Scientist: The target is a helix-turn-helix transcriptional regulator from Bacillales, or possibly one domain of it: MAQAKKVVEQAETRLTSKELQDAEDAYCSIENALDIIGGKWSFLILRELYEGPQRFNELRRRLHGISPKSLTDALRHLEANGVVERRVFATVPVTVEYSVTNKGHAFHAVLKAMKKWGKEWA

The starting binder is a 69-residue minibinder: SSSSSSSSSSASKKVLKAFKKIKKSFKKLLKKFAEAADGGGIDDFYDAVQQLKKELRAAAKEIRKARAQ

Backbone model:
Amino acid sequence: MAQAKKVVEQAETRLTSKELQDAEDAYCSIENALDIIGGKWSFLILRELYEGPQRFNELRRRLHGISPKSLTDALRHLEANGVVERRVFATVPVTVEYSVTNKGHAFHAVLKAMKKWGKEWA
Amino acid sequence: SSSSSSSSSSASKKVLKAFKKIKKSFKKLLKKFAEAADGGGIDDFYDAVQQLKKELRAAAKEIRKARAQ
């Protein structure tokens, strides 16, 4: 009976308060990272922009099948996550250019690691 | 007291079940990412991302329940 009680008590403390907090923090951090590539086109847009800055219509031509609305929404999403920046030039008509930020370049290493792991171990 | 003990055991079991789902979904996401990076379909990767996000949210909810009692 004492061993059964001890096993039940260990089952009840299977996850300590610290382990629960650490898990919540880790999952929130992982979700934040996934939000960066959470849009359908986000990964493909980033892949193009890692090659250099591009204008909206250049991205549209390279991303077959994307609508102007979908591209606009995806770029806004990437901007909101701080991985892409939009630069506006005072030309006639206005010139808009998209490029990868320092945060976006740091995220590239995460994508490379994901690709490597998925090919070797998935 | 005693009901608290019973609740804690049930809540921990639900959190551990959520961890298993996340592990499986994360493995699938990494496989689909590698396929998409090699020119495969992006729809499967997108779906895997959405599924993992859903399961992370569900796990966080179960964790908050377990922490609150």

What is the site like?

Colleague: It is mostly helical, spanning target residues Glu12 to Arg47 and His108 to Ala122, with both hydrophobic and charged side chains. Every structure and binding outcome here is computed, with nothing measured. The starting binder, our working design, has no reliably predicted placement.

Scientist: What is your best estimate: do F19M and A37F strengthen, weaken or preserve binding?

Colleague: They strengthen it greatly, by this estimate. The binder now has a defined position, with Met19 against target Tyr27 and Phe37 against target Lys115, both from its first helix. The new aromatic ring may provide an anchor, though the mutations arrive together. Both are kept.

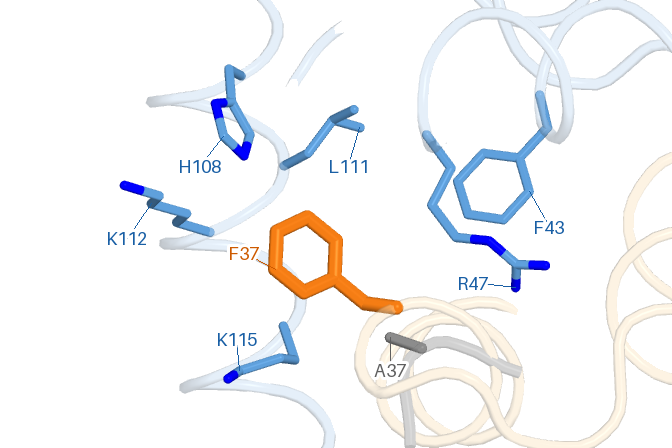
A37F near target Phe43, Leu111 and Lys115, with the old side chain gray, the new one orange and target residues blue. In every panel, a dashed line is a polar contact in that particular model; the text counts only contacts that most of the models share.

Scientist: What is the expected affinity change for K27R, F37L, L52W and R57K?

Colleague: A large decrease, with no credible placement left. Previously, Lys27 grazes target Ala122, Phe37 meets target Lys115, Leu52 meets target Leu34, and Arg57 forms a salt bridge with target Glu31. Losing the ring at 37 or crowding 52 could be responsible. We keep none of them.

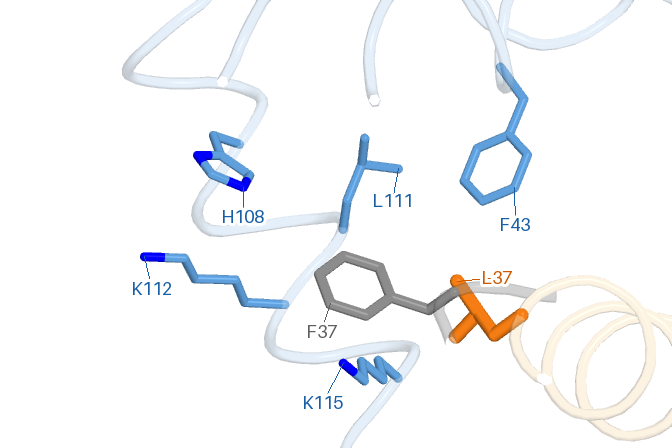
F37L near target Phe43, Leu111 and Lys115.

Scientist: Say we engineer in F26M. Gain, loss, or no real change?

Colleague: A predicted gain. Phe26, in the first helix, has no consistent partner, whereas Met26 reaches target Ile30. Binder Met19 also picks up target Leu15. A flexible chain probably fits where a rigid ring cannot. Met26 joins the working design.

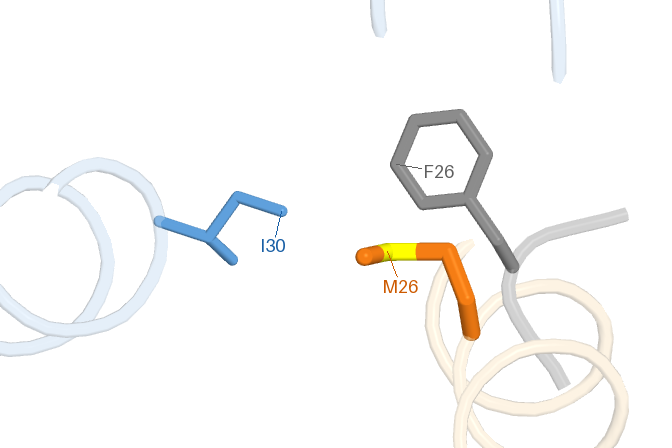
F26M beside target Ile30.

Scientist: Would you estimate that S12N with L30F strengthens, weakens or preserves binding?

Colleague: Preserves it, by this estimate. Ser12 skims target Thr13, and Asn12 only extends that light contact to Arg14 and Leu15. Phe30 lies against target Met114 and Trp117, just as leucine does. The working design stands.

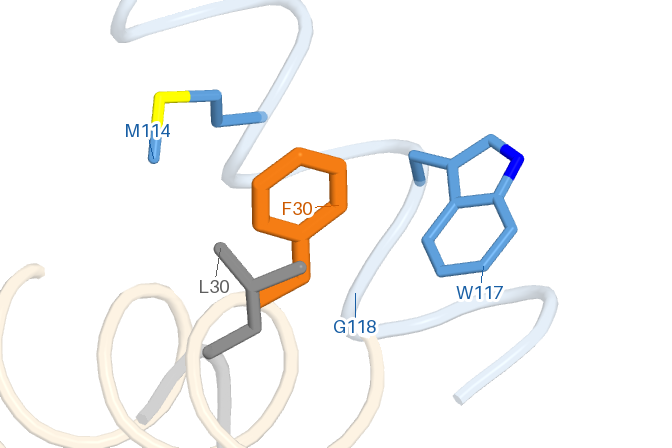
L30F near target Met114 and Trp117.

Scientist: What affinity change is expected from D43W and R67A?

Colleague: A decrease. In the second helix, Trp43 replaces a salt bridge to target Lys40 with simple packing. Arg67 lies along target Leu20, hydrogen-bonds to Gln21 and pairs with Glu24, while alanine merely brushes Leu20. Other contacts shift both ways, but the lost charge pairs plausibly explain the cost. Both mutations are dropped.

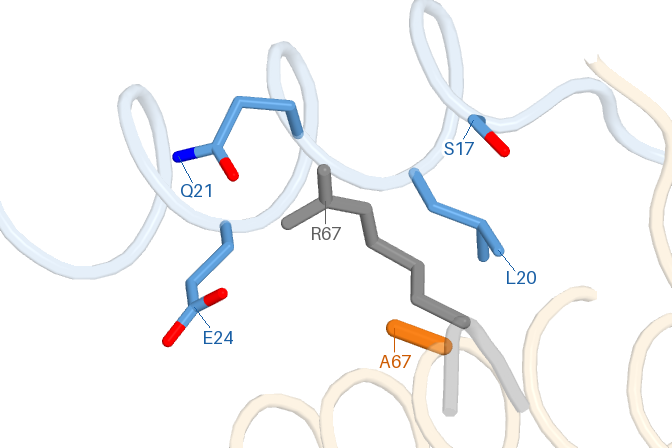
R67A near target Leu20, Gln21 and Glu24.

Scientist: Suppose we make L30F alone. Gain, loss, or no real change?

Colleague: No real change is predicted. Phe30 retains target Met114 but loses Trp117, and binder Ala34 leaves target Gly118. Either hydrophobic side chain seems to serve, so Leu30 stays.

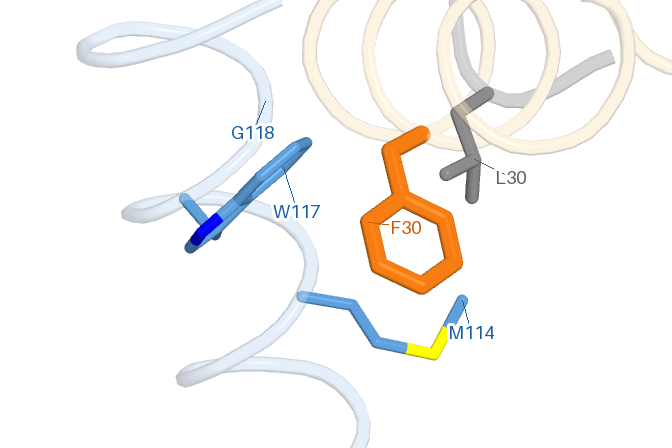
L30F near target Met114, Trp117 and Gly118.

Scientist: By your estimate, do Y46H and A60R strengthen, weaken or preserve binding?

Colleague: Strengthen, by this estimate. Tyr46 rests on the target's Gly39–Lys40 loop; histidine keeps Lys40 and hydrogen-bonds to the Gly38 backbone. Ala60 hardly reaches target Glu24, but arginine forms salt bridges with Glu24 and Glu31 and lies across Tyr27 and Cys28. A long, positive side chain looks well suited to that acidic patch, though its share is not isolated. Both are carried forward.

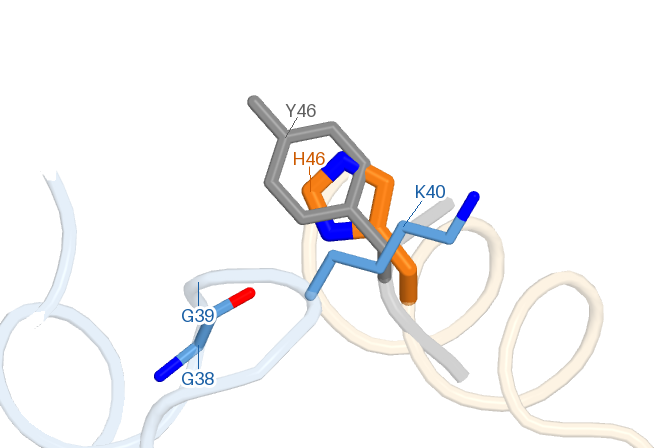
Y46H beside target Gly38, Gly39 and Lys40.

Scientist: What is the expected affinity change with L16E and L52Y?

Colleague: A large decrease. Leu16 sits against target Thr13 and Leu15, which glutamate scarcely reaches. Tyr52 keeps target Leu34 and adds Ile30, but extra contact need not mean a better fit. Charge beside a hydrophobic residue, or excess bulk at 52, may be the problem. Both leucines stay.

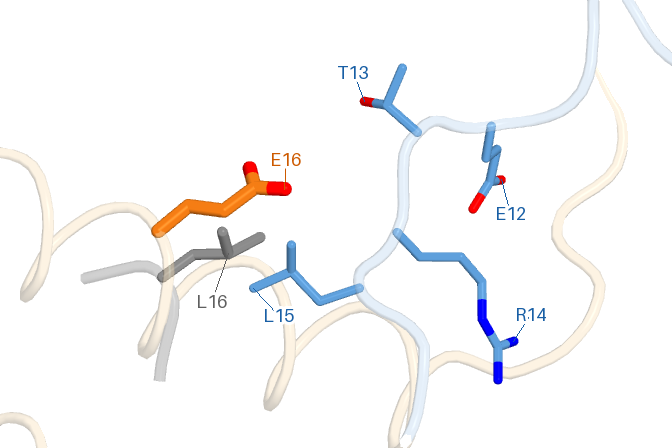
L16E near target Thr13 and Leu15.

Scientist: Say we introduce F45A and R60Y. Gain, loss, or no real change?

Colleague: A modelled loss. Ala45 gives up phenylalanine's contact with target Phe43. Tyr60 hydrogen-bonds to target Glu31 and the backbone of Tyr27 and Cys28, but cannot form arginine's salt bridges. Those hydrogen bonds apparently do not repay the lost packing and charge pairing. Neither mutation is kept.

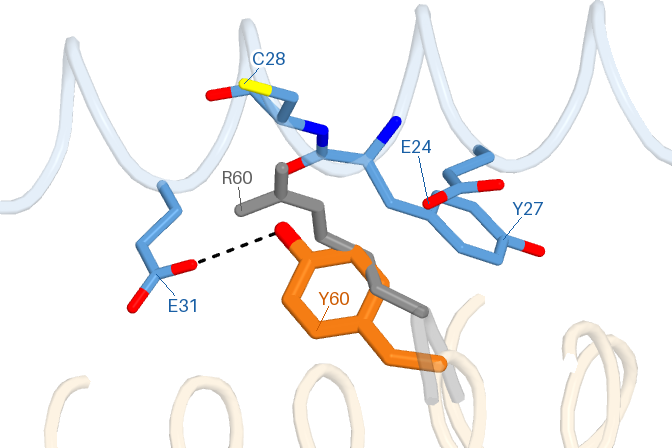
R60Y near target Glu24, Tyr27, Cys28 and Glu31.

Scientist: Your best estimate for K31R and I42Q: stronger, weaker or preserved binding?

Colleague: Preserved, by this estimate. Arg31 meets target Ala122 as lysine does. Gln42 keeps target Leu44 while giving up isoleucine's contacts with Lys40 and Trp41, suggesting that those are dispensable. The working design is unchanged.

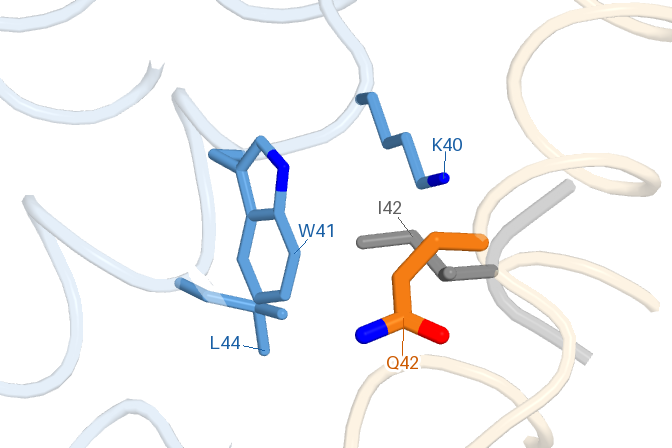
I42Q near target Lys40, Trp41 and Leu44.

Scientist: What affinity change do you expect from S9D, L30F, F33T and I42E?

Colleague: An expected increase. Ser9 has no stable partner, but Asp9 pairs with target Arg14. Glu42 keeps target Leu44 and trades Lys40 and Trp41 for a salt bridge with Arg47. Phe30 retains leucine's partners. The smaller Thr33 keeps target Met114 and Lys115 but releases Phe43 and Leu111, and binder Phe37 now reaches Leu111. The new charge pairs may help, although binder Asp43 loses its bridge to target Lys40 and no mutation can be singled out. All four are adopted.

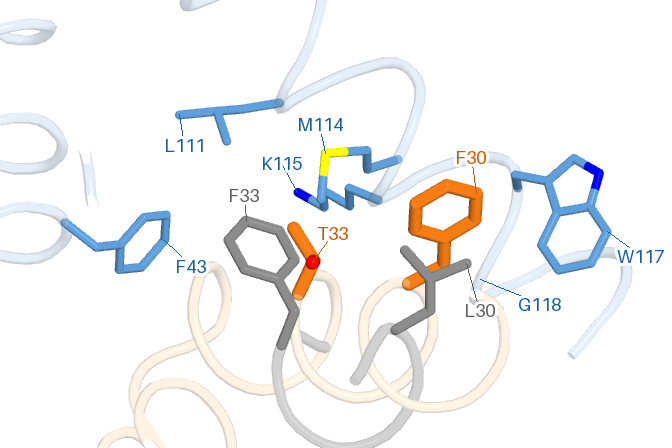
F33T and L30F near target Phe43, Leu111, Met114, Lys115 and Trp117.

Scientist: Say we put in R67K. Gain, loss, or no real change?

Colleague: No real change, as modelled. Arg67 by now contacts only target Leu20. Lysine keeps that and adds a hydrogen bond to target Gln21, perhaps too exposed to matter. Arginine stays.

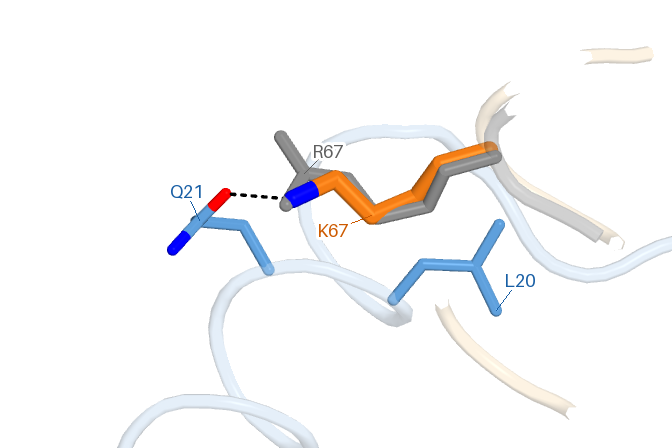
R67K near target Leu20 and Gln21.

Scientist: Do you estimate that S8L and A66M strengthen, weaken or preserve binding?

Colleague: Preserve it, by this estimate. Position 8 finds no lasting partner either way, and Met66 meets target Leu20 as alanine does. Some contacts from binder Ser12, Val15 and Leu16 fade without evident cost. Neither mutation is retained.

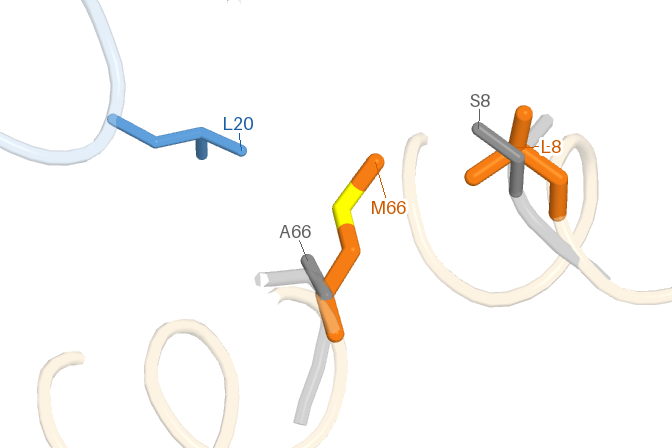
A66M and S8L, with target Leu20 drawn.

Scientist: What is the expected affinity change for L16H and V49M?

Colleague: A large decrease. His16 keeps target Thr13 and Leu15 and adds Glu12, while Met49 meets target Leu34 and Ile37 as valine does. Binder Ser12 loses its hydrogen bond to the target's Leu15 backbone, but contacts appear elsewhere, so the drop is poorly explained. Polarity at 16 or extra length at 49 might fit badly. Both are discarded.

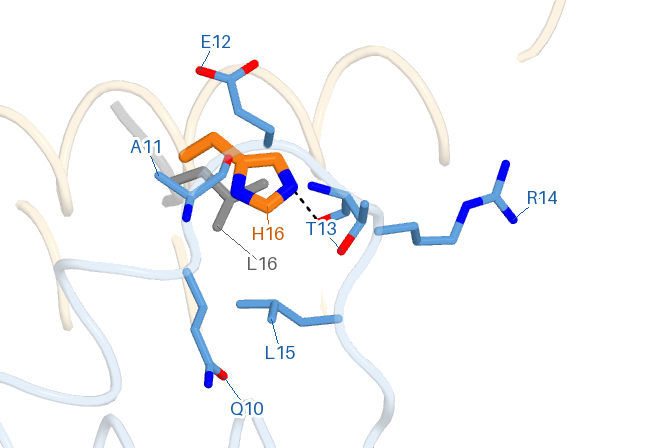
L16H near target Glu12, Thr13 and Leu15.

Scientist: Suppose we engineer in S5E and I22V. Gain, loss, or no real change?

Colleague: No real change is predicted. Neither residue at 5 engages the target consistently. Val22 still reaches target Tyr27, so isoleucine's extra carbon seems unnecessary. The working design stands.

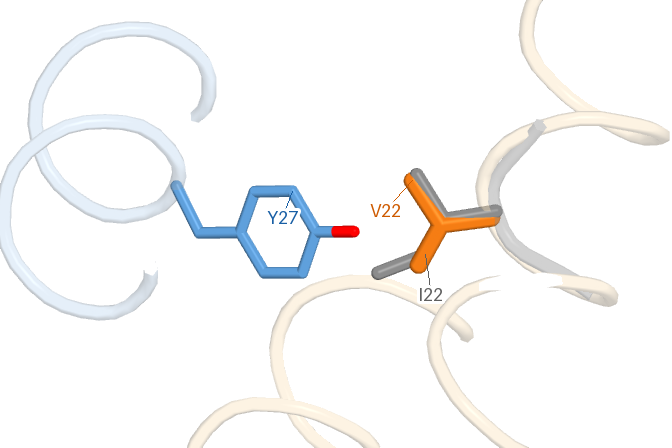
I22V beside target Tyr27.

Scientist: And your estimate for S5E with S12N: stronger, weaker or preserved binding?

Colleague: Preserved, by this estimate. Glu5 again has no partner. Ser12 rests on target Arg14 and hydrogen-bonds to the Leu15 backbone, whereas Asn12 only brushes that stretch and Leu20. The bond appears expendable. Neither mutation is adopted.

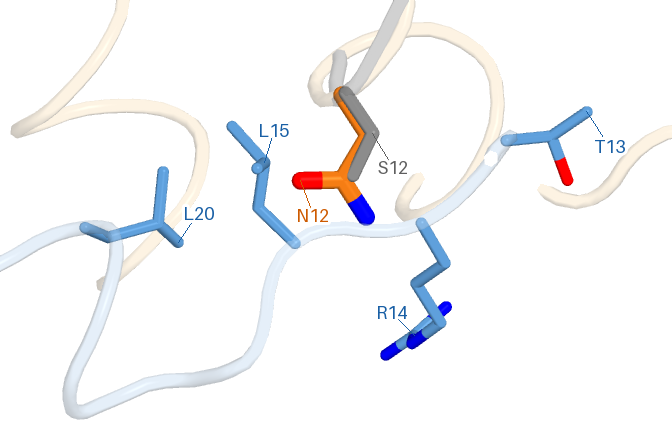
S12N near target Thr13, Arg14, Leu15 and Leu20.

Scientist: Which design comes out best overall?

Colleague: The one carrying S9D, F19M, F26M, L30F, F33T, A37F, I42E, Y46H and A60R, with a confidently modelled interface and far better predicted binding than the start: SSSSSSSSDSASKKVLKAMKKIKKSMKKLFKKTAEAFDGGGEDDFHDAVQQLKKELRAARKEIRKARAQ

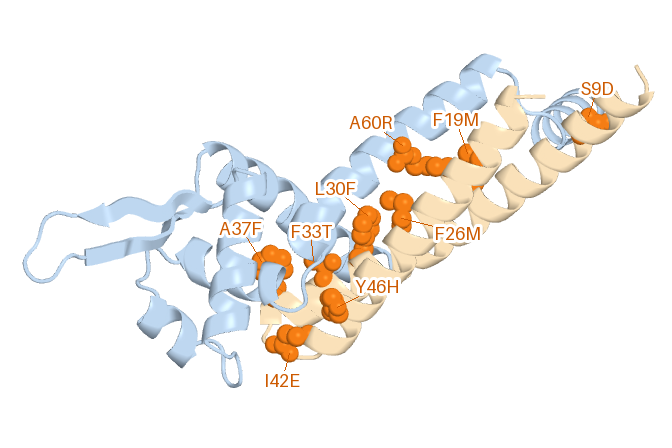
The whole final complex, with the target pale blue, the binder pale orange and side chains that differ from the start as orange spheres.

Scientist: So what does this target want from a binder?

Colleague: The predictions favor two helices laying hydrophobic side chains along the site. In the first, Leu16 covers target Leu15, Met19 meets Tyr27, flexible Met26 reaches Ile30, and aromatic Phe37 sits among Phe43, His108, Leu111 and Lys115. Binder position 30 accepts leucine or phenylalanine. In the second, Phe45, Val49 and Leu52 cover target Phe43, Ile37 and Leu34, with His46 at the Gly39–Lys40 loop.

They also favor complementary charges: binder Arg60 between target Glu24 and Glu31, and binder Asp9 and Glu42 facing target Arg14 and Arg47.

They argue against polar residues at binder position 16, large aromatics at 52, shrinking 37 or 45, and giving up the charge at 60, though each warning comes from combined mutations. The substitutions tried at 5, 8, 12, 22, 31 and 66 offer little predicted benefit.